# A nanobody at a helical face: questions and answers

What gives this site its character? One arginine does, a charged residue on a helix with mostly greasy neighbours. The target is a YCII-related domain-containing protein from Pseudomonadota, and the binder is a nanobody. Structures and outcomes here are all computed: a model builds each interface and a score predicts its effect on binding, so nothing is measured.

Target sequence: MFVVLLTYTKPMDAVEAVRGIHREFLDRLYQQDILLASGPQIPKTGGVLIARGGRSKDELMDILREDPFYIQDMATYNIIEFDPVKHHAAIKDLL

Starting binder sequence: DVQLQASGGGSVQAGGSLRLSCVASQNIESIGLLGWYRQVPGSQRERVALIYNTSTSYAGSVEGRFTISRDNAKNSIYLQMNNLKPEDSAVYYCRANKKGDYWGQGTQVTVSS

Co-folded model of the target and the binder:
């Protein structure tokens, strides 16, 4: 599984201007069963994506390079891969 | 590889309108982020308008005056520019991002007062 940490590198007004486009990109990743959850950090210094396993870190980064936030330099991306050795039974088939 | 051909530039008086076109060498349905940028000599290219599927984004200086659109059947994106101002004078470039960054050759827009 992956945790992707986005950190904003632009003021919030610039980020807000492209947020709708970013969310439409994320909708495509949900439709492809790549993402499980996503949302803004609290406080809003960036975002978090939770992605399914089955790809390498490099393959996931190649997908994320098409994110409008990446293309427009709105955020940096930190991909953390982990082995979900313990997990809730309800998400067993989503890992 | 995506090749882009921009056209529709020209000279117009302030308050006038122009429509820019950009034709892609590939089917644009599969292209993620498409957009228009502009550049005046000695400055960096600045973002004007973006389109991703049906969602759009505009620079604040053009919002309400410019409209980006796409026509998948014609492999084209457009920029309708209304109420043009002298500060809109620039070379306009279309951009496509699909596993790479591709630019058109540009089209000159000149707005006289």
């Amino acid at each position: 599984m992956f945790v992707v940490l986005l950190t904003y590198t632009k003021p919030m007004d610039a980020v807000e201007a492209v947020r709708g486009i970013h969310r439409e990109f994320l909708d495509r990743l949900y439709q492809q069963d790549i993402l499980l959850a996503s949302g803004p950090q609290i406080p809003k210094t960036g975002g978090v994506l939770i992605a399914r396993g089955g790809r390498s870190k490099d393959e996931l980064m190649d997908i994320l390079r098409e994110d409008p936030f990446y293309i427009q330099d709105m955020a940096t991306y930190n991909i953390i891969e982990f082995d979900p050795v313990k997990h809730h039974a309800a998400i067993k088939d989503l890992l | 590889d995506v090749q882009l051909q921009a056209s529709g530039g020209g000279s117009v008086q302030a308050g006038g309108s122009l429509r820019l076109s950009c034709v892609a060498s590939q089917n644009i349905e599969s292209i993620g982020l498409l957009g228009w940028y502009r550049q005046v000599p000695g400055s960096q290219r600045e973002r004007v308008a973006l389109i991703y599927n049906t969602s759009t984004s505009y620079a604040g200086s053009v919002e309400g005056r410019f409209t980006i659109s796409r026509d998948n059947a014609k492999n084209s994106i457009y920029l309708q520019m209304n109420n043009l101002k002298p500060e809109d004078s620039a070379v306009y470039y279309c951009r496509a991002n699909k596993k790479g960054d591709y630019w058109g050759q540009g089209t000159q827009v000149t707005v006289s007062s």

Numbering runs sequentially along each chain and follows no antibody scheme. The arginine is the target's R28. Around it lie the target's I21, E24, F25 and P68, with I71 and Q72 further along. In the starting binder, Y52 in CDR2 packs on the first five of these and hydrogen-bonds to R28. L33 in CDR1 and N97 in CDR3 pack on I71, while framework residues Y37 and R47 hydrogen-bond to Q72. Each mutant below is compared with the parent, meaning the best design so far.

## CDR2 over I21, E24 and R28

Q: Would you be so kind as to tell me whether the mutant with Y52->R and S55->K binds more tightly or more loosely than the parent?

A: Far more loosely, by prediction, so the parent stays. In the parent, the binder's Y52 packs across I21, E24, F25, R28 and P68, and S55 packs on I21 and hydrogen-bonds to E24 through both side chain and backbone. For the mutant, the model finds no placement it trusts, so there are no new contacts to read. A likely factor is charge: R52 would bring a second positive group towards the target's R28.

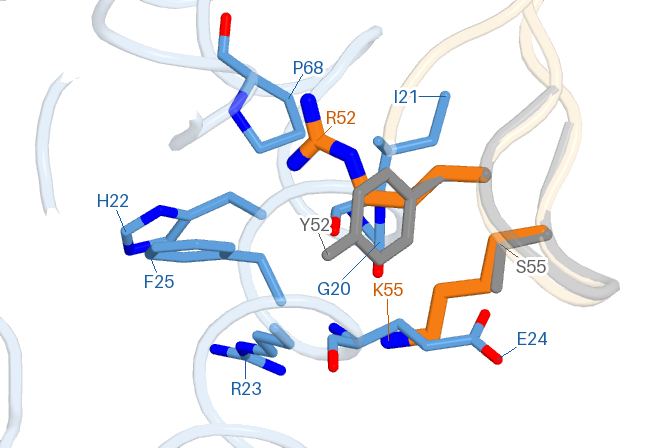
Y52->R and S55->K, with the mutant laid onto the earlier design's pose near the target's I21, E24, F25 and P68; old side chains are gray, new ones orange and target residues blue. Each close-up shows one of several predicted models, with close polar atoms joined by dashes; only those that persist from model to model count as bonds in the text.

Q: Should Y52->H with S57->I be considered a gain-of-binding mutant?

A: No, it is predicted to lose binding, and the parent is kept. H52 still packs on the target's I21, E24, F25 and P68 and hydrogen-bonds to E24, but it gives up R28. I57 trades a side-chain hydrogen bond to A17's backbone for packing on V18 and I21. Nearby, the binder's N53 loses its hydrogen bond to E24 and S55 its packing on I21. The smaller, more polar ring of histidine probably covers this patch less well than tyrosine, though the pair can't be separated.

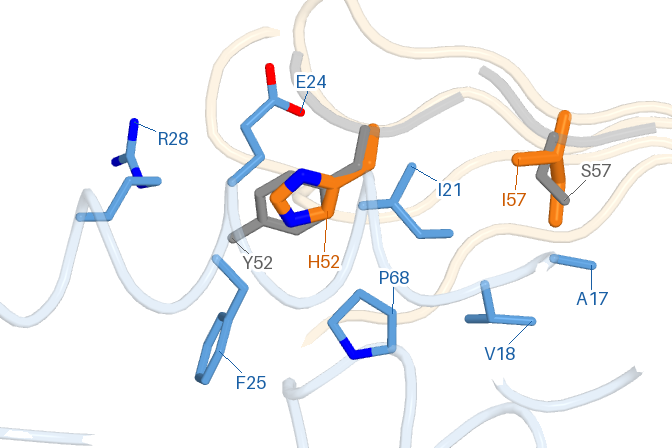
Y52->H and S57->I beside the target's A17, V18, I21, E24 and R28.

## CDR3 by I71 and E66

Q: Answer with up, down, or flat: how does the mutant with S57->A and N97->H affect binding?

A: Up, says the prediction, and this mutant becomes the parent. A57 drops the hydrogen bond to the backbone of the target's A17 and packs on V18 instead. H97 stays packed on I71, as N97 was, and the backbone of the binder's K99 gains a hydrogen bond to E66. A small, nonpolar side chain plausibly suits the spot beside V18, but the gain belongs to the pair.

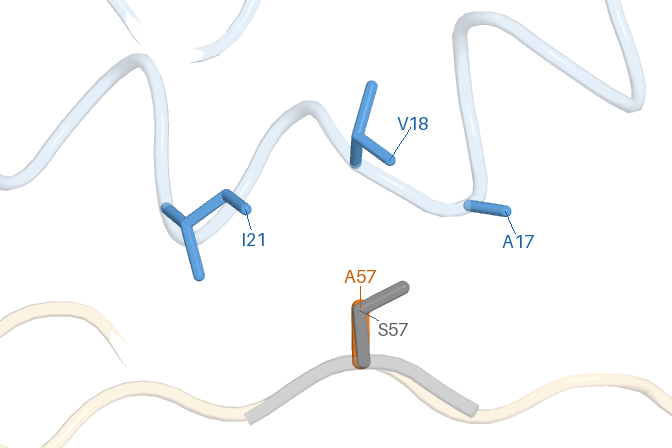
S57->A beside the target's A17, V18 and I21.

Q: Would S55->A together with K99->P hurt how this binder sticks to the target?

A: No, likely no real effect; the prediction is about level, and the parent stays. A55 keeps the packing on the target's I21 and E24 but loses both of S55's hydrogen bonds to E24. P99 loses the backbone hydrogen bond to E66 and is left with only slight contact there. Perhaps these polar contacts are worth little here, or perhaps one substitution offsets the other.

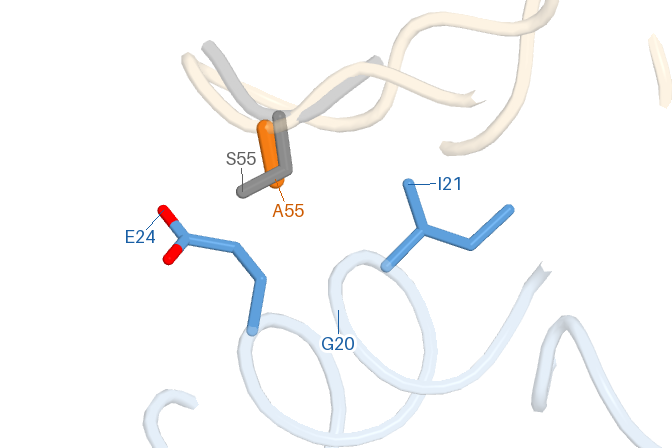
S55->A beside the target's G20, I21 and E24.

Q: Is the mutant with L33->E and H97->L going to bind the target worse?

A: Yes, much worse, as predicted, so it is not carried forward. In the parent, the binder's L33 packs on P68, I71 and Q72, and H97 packs on I71. The mutant gives no dependable pose, so its contacts are unknown. A negative charge in place of L33 probably sits badly against the greasy P68 and I71, although H97->L may share the blame.

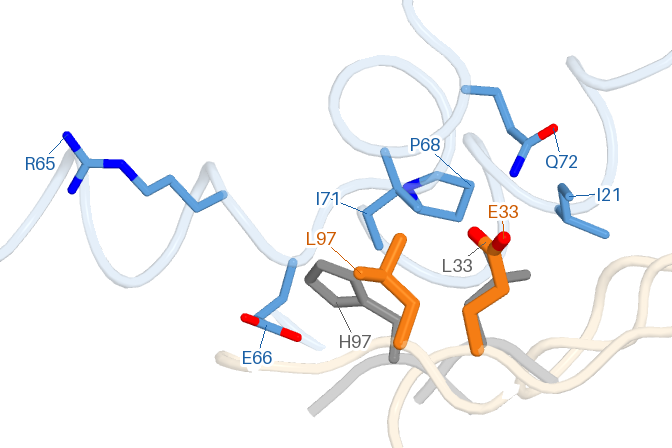
L33->E and H97->L, with the mutant laid onto the earlier design's pose near the target's E66, P68, I71 and Q72.

## The CDR2 loop around E24 and F25

Q: Does the mutant with T54->K and S55->A enhance binding of the binder to the target?

A: Yes, it is predicted to enhance binding, and it becomes the parent. A55 again keeps its packing on the target's I21 and E24 while losing S55's hydrogen bonds to E24. K54 makes only slight contact with E24, as T54 did, and A57 no longer packs on V18. The contacts alone don't explain a gain; a positive charge near the negative E24 may help.

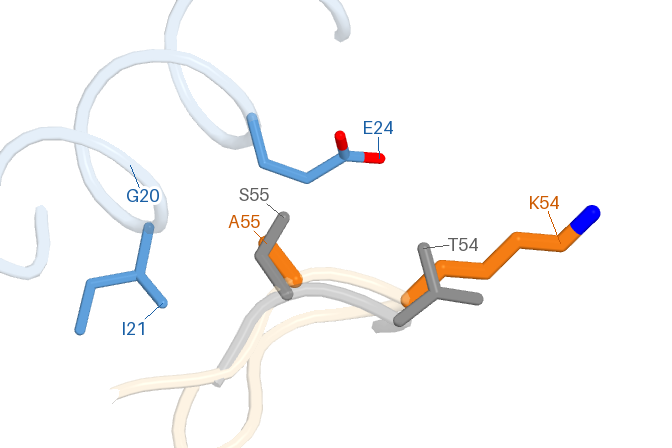
T54->K and S55->A beside the target's G20, I21 and E24.

Q: Could you kindly tell me whether the mutant with Y52->W and A55->S binds more tightly or more loosely than the parent?

A: More loosely, unfortunately, according to the prediction, and the parent holds. W52 packs on the same five target residues as Y52: I21, E24, F25, R28 and P68. S55 regains its side-chain and backbone hydrogen bonds to E24, K54's backbone adds another, and A57 packs on V18 again. So the contact list grows while predicted binding falls. Tryptophan's extra bulk may fit poorly, but the contacts don't show it.

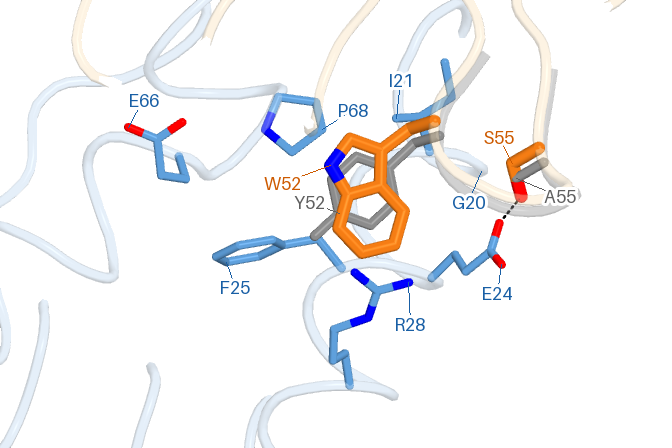
Y52->W and A55->S beside the target's I21, E24, F25, R28 and P68.

Q: Should Y52->F with R95->K be considered a gain-of-binding mutant?

A: Yes, it is predicted to gain binding, and it becomes the parent. F52 packs on the target's I21, E24, F25, R28 and P68, just as Y52 did. K95 touches I71 and Q72 only lightly, like R95 before it, and A57 regains its packing on V18. Losing the hydroxyl probably suits such a greasy patch, though R95->K came along too.

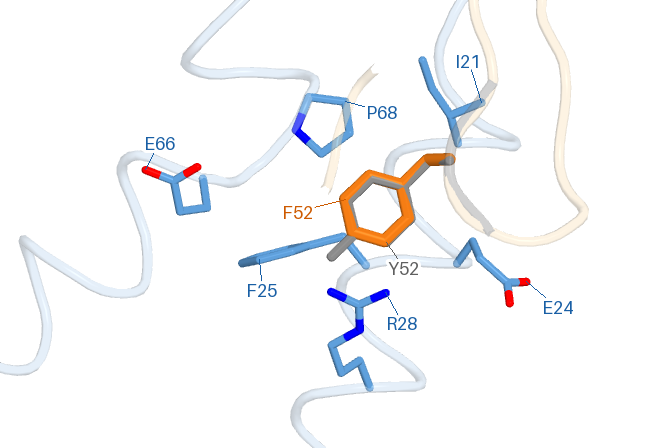
Y52->F beside the target's I21, E24, F25, R28 and P68.

Q: Answer with up, down, or flat: how does the mutant with F52->Y and A55->N affect binding?

A: Down, and by a large predicted margin; the parent stays. Y52 keeps all of F52's packing and adds a hydrogen bond to the target's R28. N55 still packs on I21, but it swaps E24 for G20 as a packing partner and makes a backbone hydrogen bond to E24. Asparagine is larger and more polar than alanine, which may not suit this spot, yet neither substitution is tested alone.

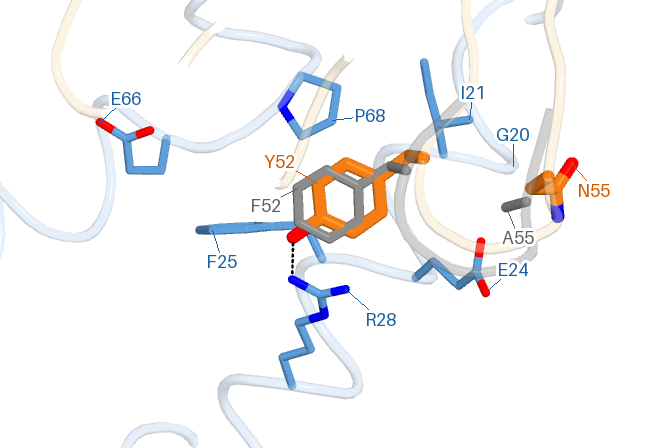
F52->Y and A55->N beside the target's G20, I21, E24 and R28.

Q: Would F52->G with K54->S hurt how this binder sticks to the target?

A: Yes, it's predicted to hurt badly, and the parent is kept. G52 has no side chain to pack, so the broad contact with the target's F25, R28 and P68 disappears and only a trace remains at I21 and E24. S54 gains side-chain and backbone hydrogen bonds to E24, but N53 loses its own contacts there. L33 picks up packing on I21. Losing the aromatic ring is the likeliest cause.

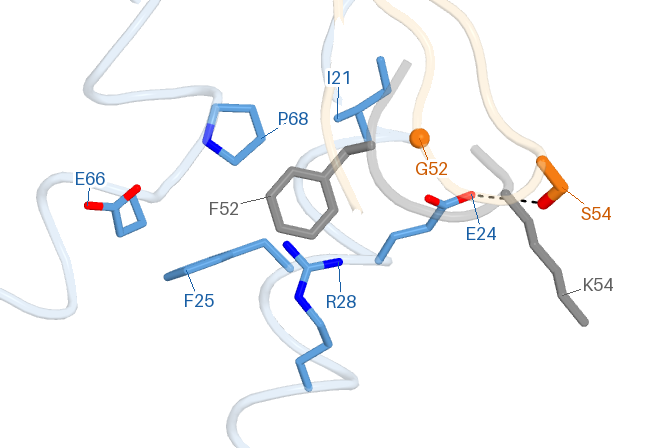
F52->G and K54->S beside the target's I21, E24, F25, R28 and P68.

## CDR1 by P68, I71 and Q72

Q: Is the mutant with L33->Q and N53->H going to bind the target worse?

A: Yes, worse, by prediction, so the parent stays. Q33 still packs on the target's I71 and gains a hydrogen bond to Q72, but it loses its packing on P68 and Q72. H53 packs on E24 and R28 and hydrogen-bonds to R28, replacing N53's hydrogen bond to E24. A polar side chain is probably a poor substitute for leucine against P68 and I71.

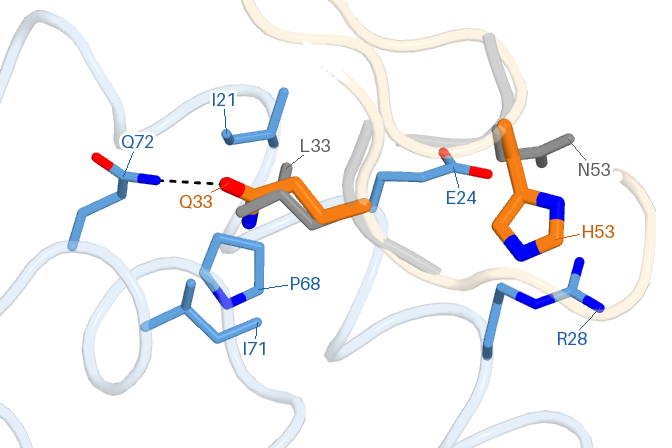
L33->Q and N53->H beside the target's E24, R28, P68, I71 and Q72.

Q: Does the mutant with L33->M and N53->I enhance binding to the target?

A: No, it is predicted to reduce binding, and it is set aside. M33 packs on the target's P68, I71 and Q72 exactly as L33 did. I53 packs on E24 and R28 but cannot replace N53's side-chain hydrogen bond to E24, and F52 loses its packing on R28. Giving up that polar contact with a charged residue may be part of the cost.

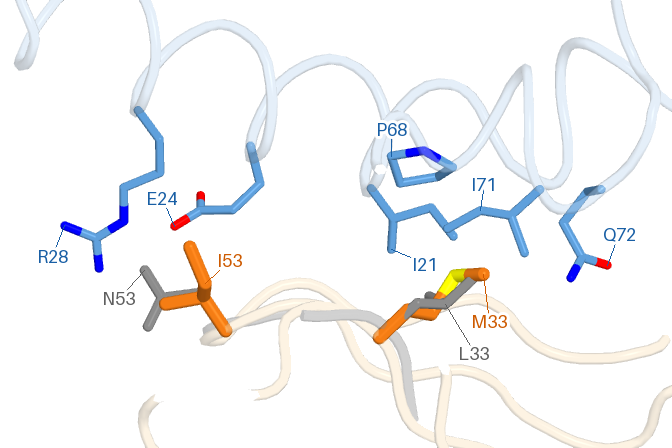
L33->M and N53->I beside the target's E24, R28, P68, I71 and Q72.

Q: Does the mutant with L33->Y and L50->A bind more tightly or more loosely than the parent?

A: Much more loosely, the model predicts, and the parent stands. Y33 keeps L33's packing and adds a hydrogen bond to the target's Q72. A50, however, barely reaches I21 and Q72, where L50 packed. R47 now packs on Q72 and H97 hydrogen-bonds to R65's backbone, while Y37 loses its hydrogen bond to Q72 and A57 its packing on V18. The short alanine probably leaves a gap, but Y33 may contribute.

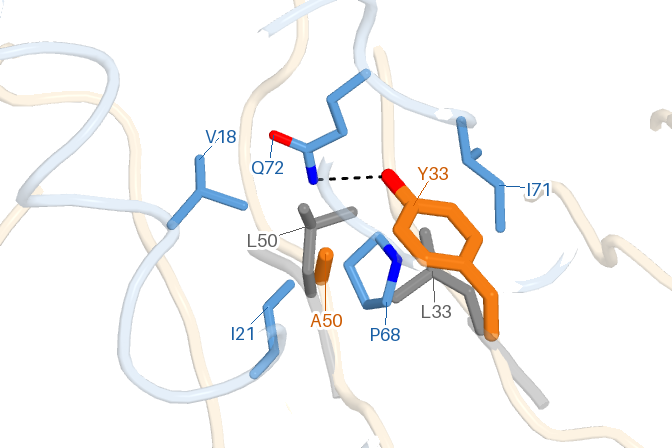
L33->Y and L50->A beside the target's I21, P68, I71 and Q72.

Q: Should L33->M with T56->N be considered a gain-of-binding mutant?

A: No, it is predicted to lose binding, and the parent is unchanged. M33 keeps all of L33's packing on the target's P68, I71 and Q72, and N56 grazes I21 just as T56 did. The contacts offer no explanation for the loss.

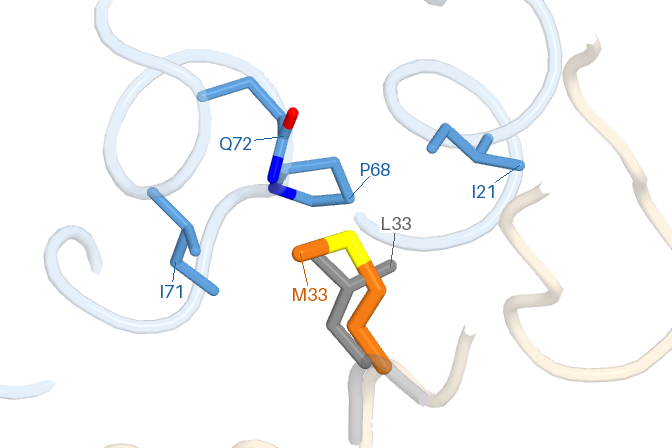
L33->M beside the target's I21, P68, I71 and Q72.

Q: Up, down, or flat: how does the mutant with L33->I and F52->M affect binding?

A: Down, steeply, in the prediction; the parent remains. I33 packs only on the target's P68, losing I71 and Q72. M52 keeps I21, E24, F25 and R28 but loses P68. Backbone hydrogen bonds from N53 and K54 to E24 appear, and A55 packs on G20, while N53's side-chain hydrogen bond to E24 and A57's packing on V18 go. The lost greasy contact probably matters most, from either position.

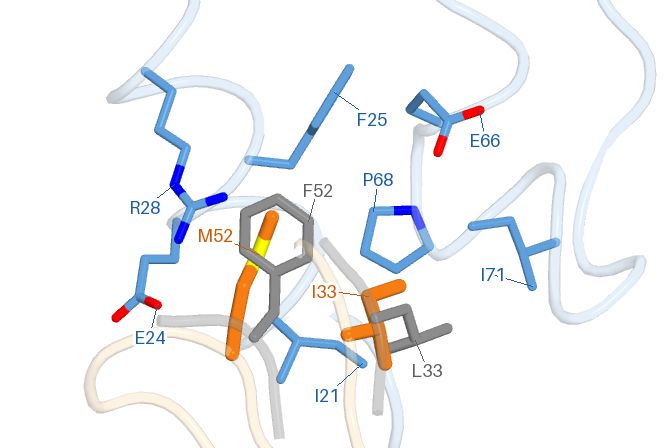
L33->I and F52->M beside the target's I21, E24, F25, R28, P68 and I71.

Q: Would L33->S with F52->L hurt how this binder sticks to the target?

A: Yes, it's predicted to hurt severely, and the parent is kept. The model again offers no reliable pose, so the new contacts can't be described. Serine is small and polar where L33 was greasy, and leucine lacks F52's aromatic ring; either change could plausibly weaken the interface.

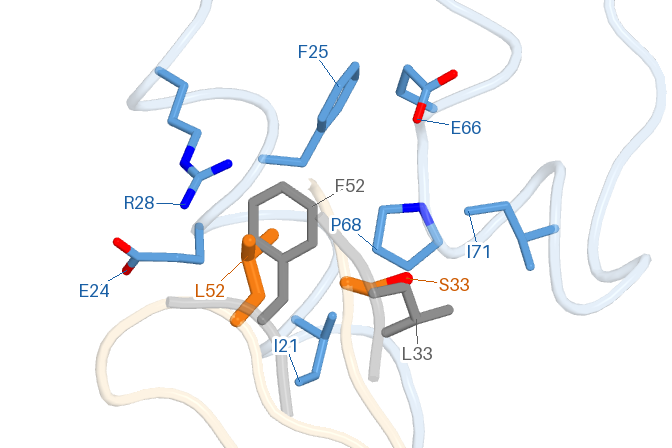
L33->S and F52->L beside the target's I21, F25, R28, P68 and I71.

## What this target wants from a binder

Q: Which design finishes as the overall best?

A: The one that brought in Y52->F and R95->K, on top of T54->K, S55->A, S57->A and N97->H. It is predicted to bind far better than the starting design.

Final binder sequence: DVQLQASGGGSVQAGGSLRLSCVASQNIESIGLLGWYRQVPGSQRERVALIFNKATAYAGSVEGRFTISRDNAKNSIYLQMNNLKPEDSAVYYCKAHKKGDYWGQGTQVTVSS

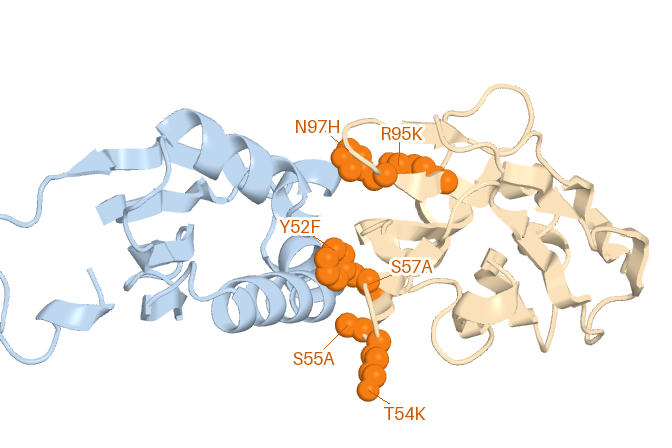
The whole final complex, with the target in pale blue, the binder in pale orange and the side chains that differ from the start as orange spheres.

Q: So what do the predictions favor?

A: They favor a flat aromatic at binder position 52, lying over the target's I21, E24, F25, R28 and P68. Phenylalanine does best there; arginine, histidine, tryptophan, glycine, methionine and leucine all appear in losing pairs. Position 33 seems to want leucine against P68, I71 and Q72, since all six substitutions tried come out worse, always with a partner. Leucine at 50 looks worth keeping for I21 and Q72, on the evidence of one pair.

Small side chains seem to suit 55 and 57: alanine appears in both gains there, while lysine and asparagine at 55 and isoleucine at 57 appear in losses. Asparagine at 53 is best left to meet E24, and lysine at 54 may help nearby. What to avoid is charge or polarity at 33, loss of the ring at 52, and chasing hydrogen bonds for their own sake: several mutants gain them and are still predicted to bind worse.